The nanobody covers a patch of β-strands and adjoining loops on a CopZ zinc binding domain-containing protein from Bacillales. The strands present aromatic side chains, while the loops add a mix of small, polar and charged ones. All structures and binding outcomes here come from computation, and none has been measured.

Target sequence: MKIITLKSMLKPSVLDSLNPSLTHYFYSTKDCDVVYFDTEKKLYLKSEVKVSVHQKDDSSTVPVCYCFSWTKEKIKKYEEQELSPKPLEHIRVNVKADRCGCEVNNPQGSCCMGYVTKYIKSF

Starting nanobody: QVQLQESGGGLVQAGGSLRLTCALSERTSNIDIVGWFRQPPGKEREFVASLFWRGGGTHYTDSVKGRFTISRDNAENTLYLQMNSLKTEDTAVYYCAAFRIVRTSRPELQDYWGQGTQVTVSS

Here is the predicted structure of the unmutated complex.
């Protein structure tokens, strides 16, 4: 994953331990507090990340689209009550307009479209 | 405990190719990441390439992108590094490594290393 994601997501209190020359991985396993690790045994826990990580936290109020502030709760409300804008359309329009900053807003550093699509299909 | 054994190193002219092989022992089910590292003469060990053992993608250091390919054989518990368009700067001892996140209340990274295989690229 890109080092800019770690620089953006880690709390300032741990940035002085970051080795930007190493490879870093996002660890998505839910039953573990590890969010990032490097190839020289440095681990970063969810408590050291600036935002709640939705892969580690089942709360419906944690964003699943960080760039455009979509939570599970908000997506469900908009789909059930047929509110505008529709969640996937809102995300798609803004991504097409080059407004997404996933590398610096999302702890995983990647696009939220796949996850949001899957979540809506689960209704 | 995972045991790793590298093979396939040797002397090759610049522009040539080598294929490194890493045999992993039977206990691979709880490995998260496997990869290749190298130690050039008089320098610290550095990352070359890695993959997620149970899927999820590959990673490369910038200096080898487009020239080196990491792969695995699912049936043989074997990791490969195909090295093409070799340069004198690729001269190093190449190590195979495996990494496991111990998923407890106090997580840690366990690492396992092979003995290394020498790659020498002559001009």
């Amino acid at each position: 994953m890109k080092i800019i994601t770690l620089k953006s997501m880690l709390k300032p209190s741990v940035l002085d331990s970051l080795n930007p020359s190493l490879t870093h991985y996002f660890y998505s396993t839910k039953d573990c507090d590890v969010v990032y690790f490097d190839t020289e045994k440095k681990l970063y826990l969810k408590s050291e990340v600036k935002v709640s990580v939705h892969q580690k936290d089942d709360s419906s109020t944690v964003p699943v689209c960080y760039c455009f502030s979509w939570t599970k709760e908000k997506i469900k409300k908009y789909e059930e009550q047929e509110l505008s804008p529709k969640p996937l359309e809102h995300i798609r329009v803004n991504v097409k307009a080059d407004r997404c900053g996933c590398e610096v807003n999302n702890p995983q550093g990647s696009c939220c479209m796949g996850y949001v699509t899957k979540y809506i299909k689960s209704f | 405990q995972v045991q790793l054994q590298e093979s396939g190193g040797g002397l090759v002219q610049a522009g040539g190719s080598l294929r490194l092989t890493c045999a992993l022992s039977e206990r691979t089910s709880n490995i998260d990441i496997v990869g290749w590292f190298r130690q050039p003469p008089g320098k610290e060990r550095e990352f070359v390439a890695s993959l997620f053992w149970r899927g999820g993608g590959t990673h490369y250091t910038d200096s080898v992108k487009g020239r080196f390919t990491i792969s695995r054989d699912n049936a043989e518990n074997t990791l490969y590094l195909q090295m093409n368009s070799l340069k004198t700067e690729d001269t190093a001892v190449y190590y195979c490594a495996a990494f496991r996140i111990v998923r407890t209340s106090r997580p840690e990274l366990q690492d396992y290393w092979g003995q290394g295989t020498q790659v020498t690229v002559s001009s």

Numbering is sequential along each chain, with no antibody scheme. At the start, the binder's CDR1 and CDR2 meet target Tyr25, Tyr27 and Phe37. CDR3 shares the last two and extends over target Thr29, Cys32, Val34, Thr39 and Lys41, while two framework phenylalanines rest on target Thr23 and Thr39. Each design is built from and compared with the current lead, initially this starting nanobody.

## Design 1: L109H

With L109H in CDR3, computed binding goes down sharply. Binder Leu109 lies against target Phe37 and Lys41, whereas the histidine variant cannot be placed reliably. A polar ring is probably a poor substitute for leucine between a phenyl ring and the hydrocarbon stem of a lysine.

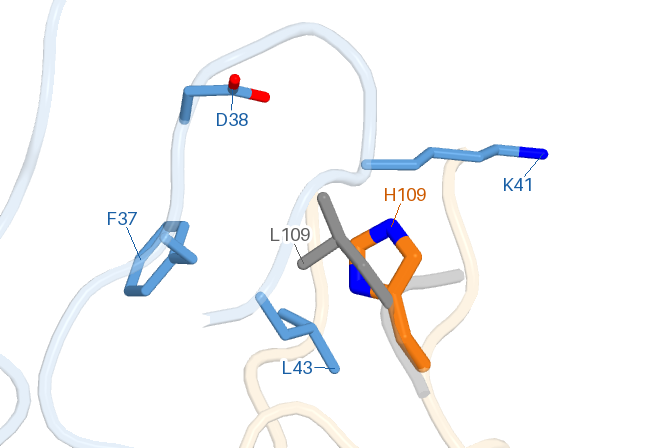
L109H laid onto the earlier pose, with the old side chain gray, the new one orange, and target Phe37, Asp38, Lys41 and Leu43 blue. Each close-up shows one of several predicted models, with close polar atoms joined by dashes; only those that persist from model to model count as bonds in the text.

## Design 2: F52I, I101F and R103W

Combining F52I in CDR2 with I101F and R103W in CDR3 is computed to be unfavorable. The binder adopts a different pose, in which position 52 loses target Tyr25 and finds no steady partner. Position 101 keeps target Phe37 but trades Tyr27 and Val34 for Lys41 and Leu43, and position 103 moves from target Thr29 and Cys32 to Phe37 and Thr39. No single change can be blamed.

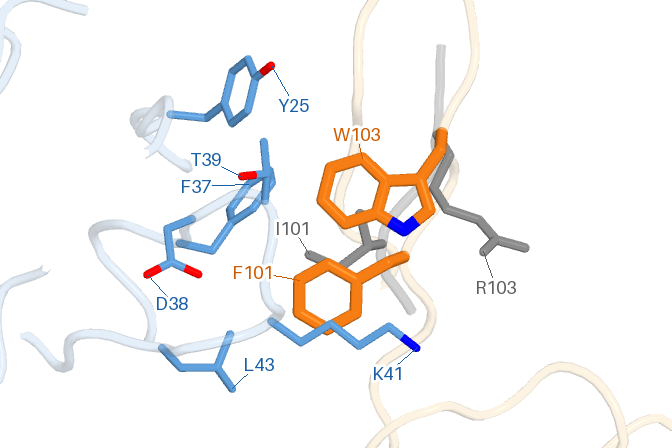
I101F and R103W, with the old binder laid onto the new pose, near target Tyr25, Phe37, Thr39, Lys41 and Leu43.

## Design 3: F99Q

The predicted effect of F99Q in CDR3 is strongly negative. Binder Phe99 rests on target Thr39, and with glutamine no dependable pose emerges. In this sequence, the ring may supply packing that glutamine does not replace.

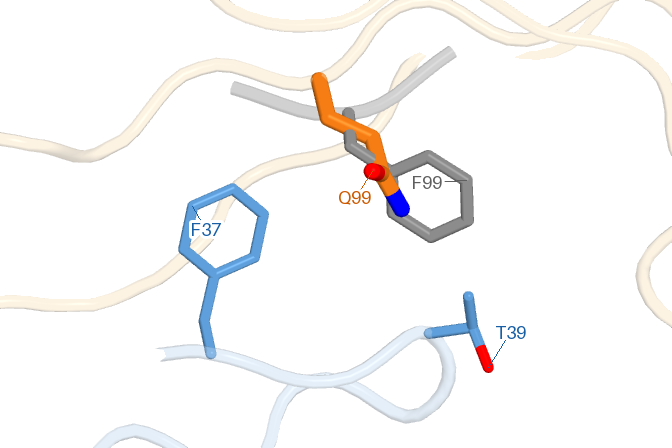
F99Q beside target Phe37 and Thr39.

## Design 4: R103L, L109V and D111N

Computed binding goes down when CDR3 takes R103L, L109V and D111N together. In the current lead, Arg103 touches target Thr29 and Cys32, Leu109 covers target Phe37 and Lys41, and Asp111 forms a salt bridge with that lysine. The variant removes two charges and shortens a hydrophobic side chain, but its pose is uncertain and the effects cannot be separated.

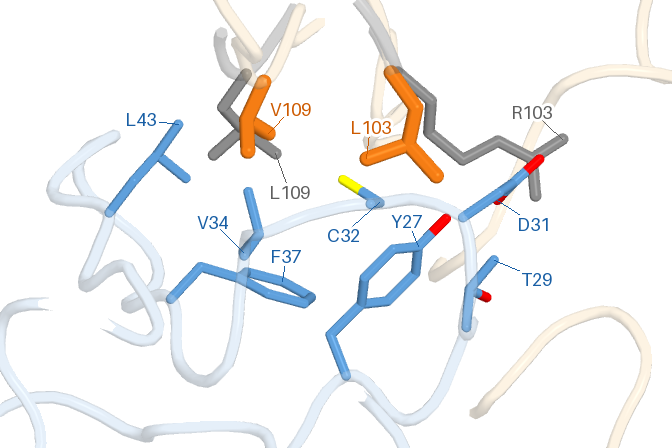
L109V and R103L laid onto the earlier pose, near target Tyr27, Thr29, Cys32, Phe37 and Leu43.

## Design 5: D32V

D32V in CDR1 is computed to be highly unfavorable. Binder Asp32 sits against target Tyr27, and the valine version has no well-defined placement. A nonpolar side chain that branches next to the backbone may suit either this contact or the loop's shape poorly.

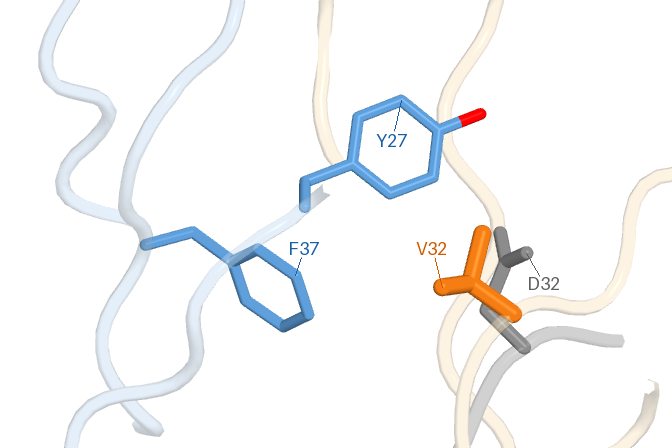
D32V with target Tyr27 and Phe37.

## Design 6: D32E

D32E leaves computed binding about the same. Binder Glu32 keeps the negative charge and the packing against target Tyr27, and the longer side chain adds a hydrogen bond to it. An extra hydrogen bond need not pay, since its partners must give up bonds to water. The current lead keeps Asp32.

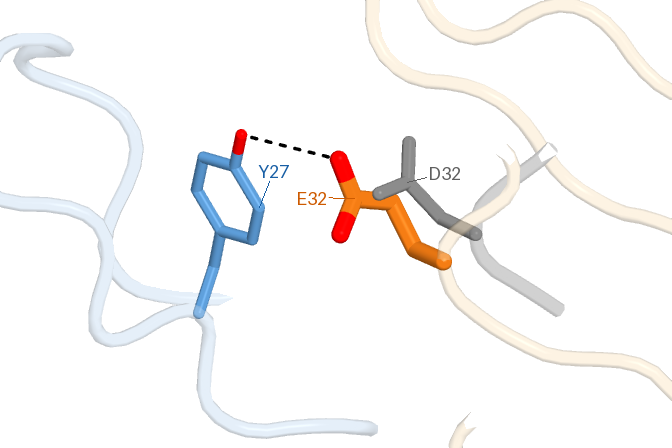
D32E next to target Tyr27.

## Design 7: F99T

Computed binding goes down steeply with F99T. The contact between binder Phe99 and target Thr39 gives way to an uncertain pose. Both smaller, polar replacements tried so far do badly, suggesting that the starting sequence depends on the ring.

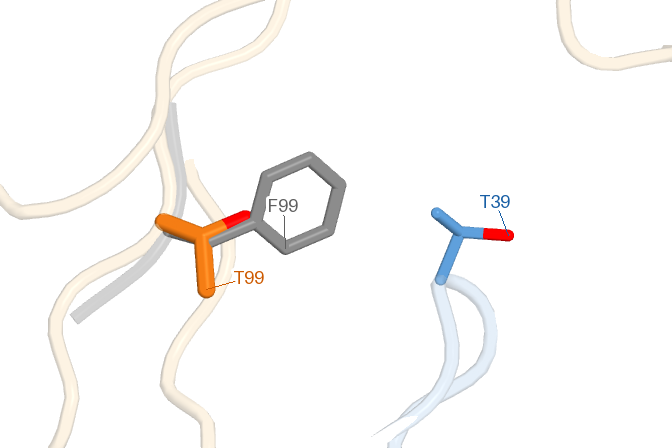
F99T laid onto the earlier pose, beside target Thr39.

## Design 8: S50D

S50D in CDR2 is computed to be roughly neutral. Like the serine, binder Asp50 hydrogen-bonds to target Tyr25, and it also packs against that residue. Elsewhere, binder Phe47 loses touch with target Thr23. The gain and loss may cancel, and the change is not kept.

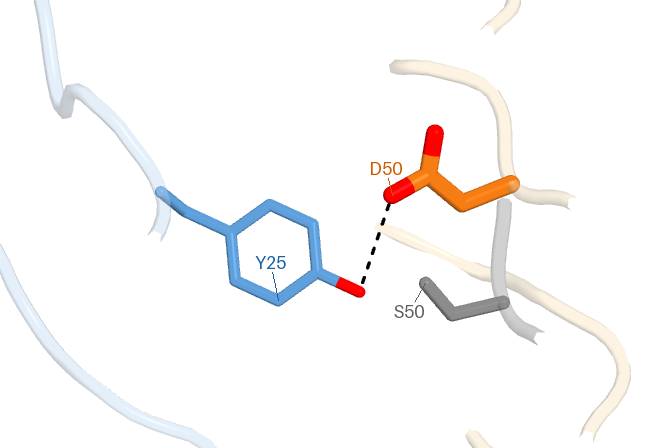
S50D with target Tyr25.

## Design 9: R103D

R103D has a large negative predicted effect. Binder Arg103 reaches target Thr29 and Cys32, but the aspartate variant settles into no reliable pose. Aspartate has much less reach and puts a negative charge in the vicinity of target Asp31, so lost packing and repulsion are both plausible causes.

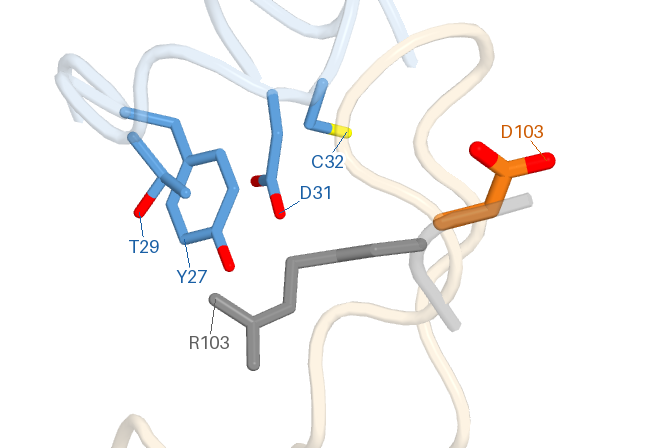
R103D laid onto the earlier pose, among target Tyr27, Thr29, Asp31 and Cys32.

## Design 10: P107L

With P107L in CDR3, computed binding goes down. Binder Pro107 touches target Cys32 and Val34, while leucine retains only Val34. Binder Arg103 loses target Cys32 as well. Proline restricts the backbone, so it may help hold this stretch of CDR3 against the target loop.

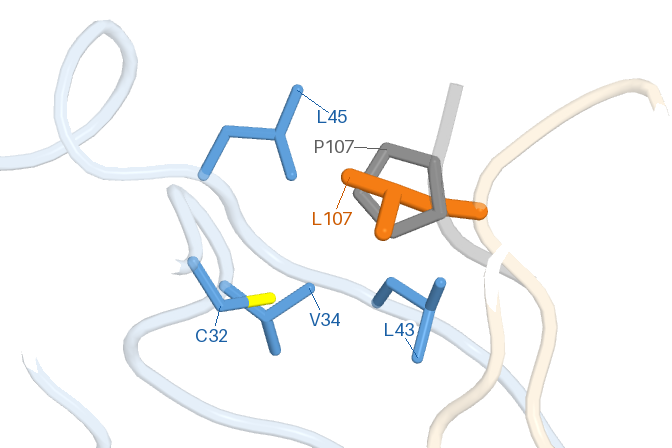
P107L near target Cys32, Val34, Leu43 and Leu45.

## Design 11: D32Y

Computed binding is essentially unchanged by D32Y. Where binder Asp32 meets only target Tyr27, tyrosine also reaches target Phe37 and hydrogen-bonds to the backbone of target Phe26 and Ser28. However, binder Ile33 loses its contact with target Phe37, so the new ring may partly take over its neighbour's job. Asp32 stays.

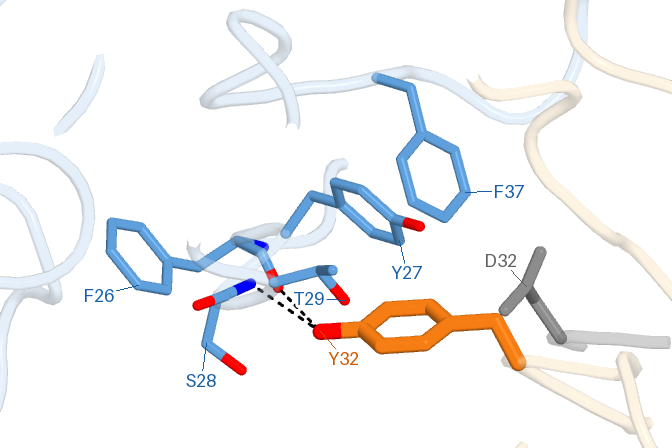
D32Y with target Phe26, Tyr27, Ser28, Thr29 and Phe37.

## Design 12: D32N

D32N is computed to be unfavorable. Asparagine is close in shape to the aspartate that leans on target Tyr27, yet the variant's placement is doubtful. Lost charge cannot be the whole explanation, because neutral tyrosine is tolerated. The contacts leave this result unexplained.

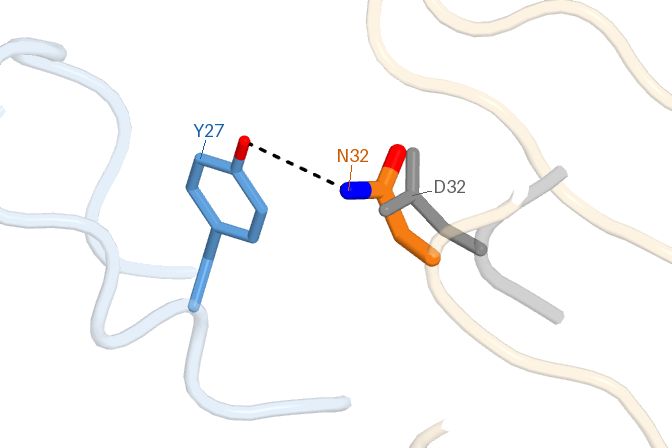
D32N beside target Tyr27.

## Design 13: I33V, E108T and D111S

With I33V in CDR1 plus E108T and D111S in CDR3, computed binding goes up. Binder Val33 keeps isoleucine's contacts with target Tyr25 and Phe37, and position 108 only grazes target Leu43 before and after. Position 111 gives up its salt bridge to target Lys41 and now just brushes target Thr39 and Glu40, while binder Leu109 gains target Leu43.

Removing two negative charges may let CDR3 settle differently, though none of the three changes can be credited alone. All are carried forward in the current lead.

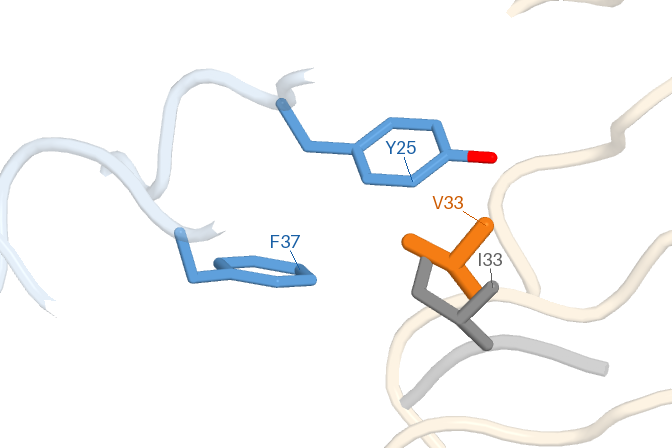
I33V with target Tyr25 and Phe37.

## Design 14: V33S

The predicted effect of V33S is strongly negative. Binder Val33 nestles against target Tyr25 and Phe37, and serine yields no trustworthy pose. Isoleucine and valine both make these contacts, which suggests that the two rings need a hydrophobic partner here.

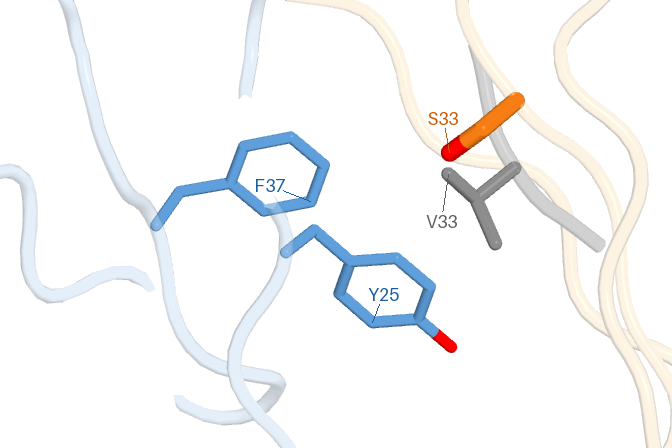
V33S with target Tyr25 and Phe37.

## Design 15: F99Q

F99Q, now made alongside Val33, Thr108 and Ser111, is computed to be highly favorable. Binder Gln99 touches target Phe37 as well as Thr39, which is phenylalanine's only partner. Binder Ser111 gains hydrogen bonds to the backbone of target Thr39 and Glu40, and the binder's own framework Phe37 picks up target Thr23, although binder Leu109 lets go of target Leu43.

The same change is strongly unfavorable in the starting sequence, so its predicted value depends on one or more of the three intervening changes. Perhaps the slimmer glutamine lets CDR3 approach the target backbone, which pays only when serine is at 111 to bond with it. Gln99 joins the current lead.

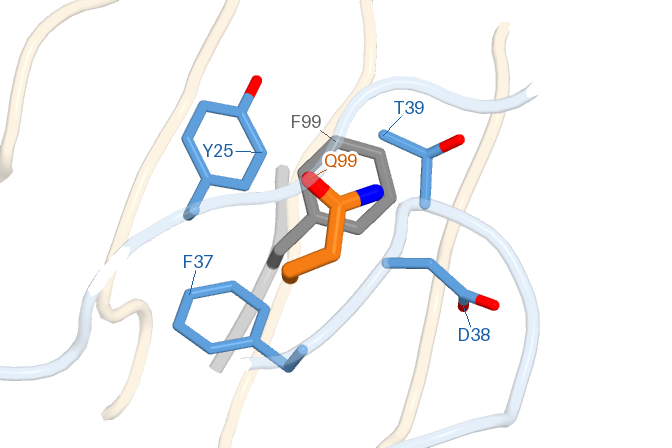
F99Q among target Tyr25, Phe37, Asp38 and Thr39.

## Design 16: S50N

S50N makes little difference to computed binding. In the current lead, Ser50 lies against target Tyr25, and asparagine does the same. As with aspartate earlier, another small polar residue appears to fit without adding much, so Ser50 remains.

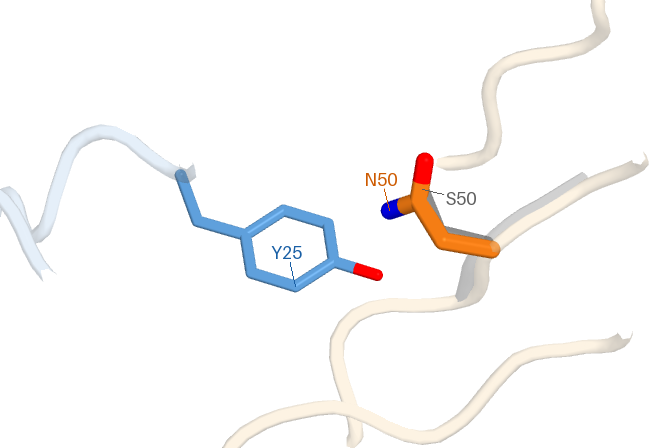
S50N next to target Tyr25.

## Design 17: F52W

F52W in CDR2 has a positive predicted effect. Binder Phe52 reaches only target Tyr25, whereas tryptophan spans target Tyr25, Tyr27 and Phe37. The larger indole ring probably helps by covering more of this aromatic cluster, and the change is kept.

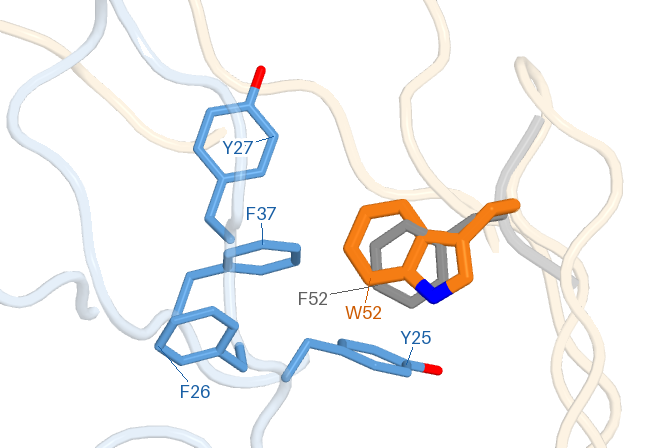
F52W with target Tyr25, Phe26, Tyr27 and Phe37.

## What this target wants from a binder

Design 17 is the best overall. It carries I33V, F52W, F99Q, E108T and D111S, its computed binding is far above that of the starting nanobody, and its interface is predicted with confidence.

Final nanobody: QVQLQESGGGLVQAGGSLRLTCALSERTSNIDVVGWFRQPPGKEREFVASLWWRGGGTHYTDSVKGRFTISRDNAENTLYLQMNSLKTEDTAVYYCAAQRIVRTSRPTLQSYWGQGTQVTVSS

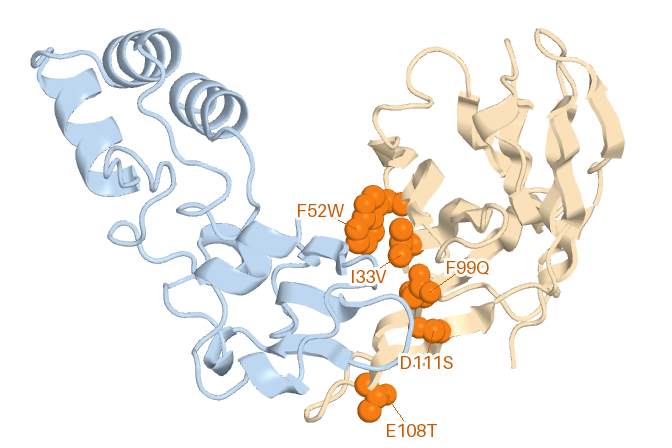
The whole final complex, with the target pale blue, the binder pale orange, and side chains that differ from the start as orange spheres.

The predictions favor broad hydrophobic cover of target Tyr25, Tyr27 and Phe37. On the binder, that means a branched aliphatic residue at 33 and a large aromatic at 52, supported by Ile101 and Leu109. They also favor keeping the long, positive Arg103, which in the final model touches target Cys32 and hydrogen-bonds to target Tyr27, and the rigid Pro107, which ends up against target Val34 and Leu45.

Around target Thr39 and Glu40, the predictions favor polar contacts, with binder Gln99 accompanied by a small hydrogen-bonding Ser111. The framework contributes too: in the final model, binder Trp113 bonds to the backbone of target Thr39, binder Arg45 forms a salt bridge with target Glu40, and binder Phe37 and Phe47 cover target Thr23. The original salt bridge to target Lys41 appears dispensable in this setting.

There is some freedom at binder position 50, which accepts serine, aspartate or asparagine, and at 32, which accepts aspartate, glutamate or tyrosine. The predictions argue against valine or asparagine at 32, serine at 33, aspartate at 103, leucine at 107 and histidine at 109. They also disfavor glutamine or threonine at 99 in the otherwise unchanged starting sequence, so Gln99 is best carried together with the changes that precede it.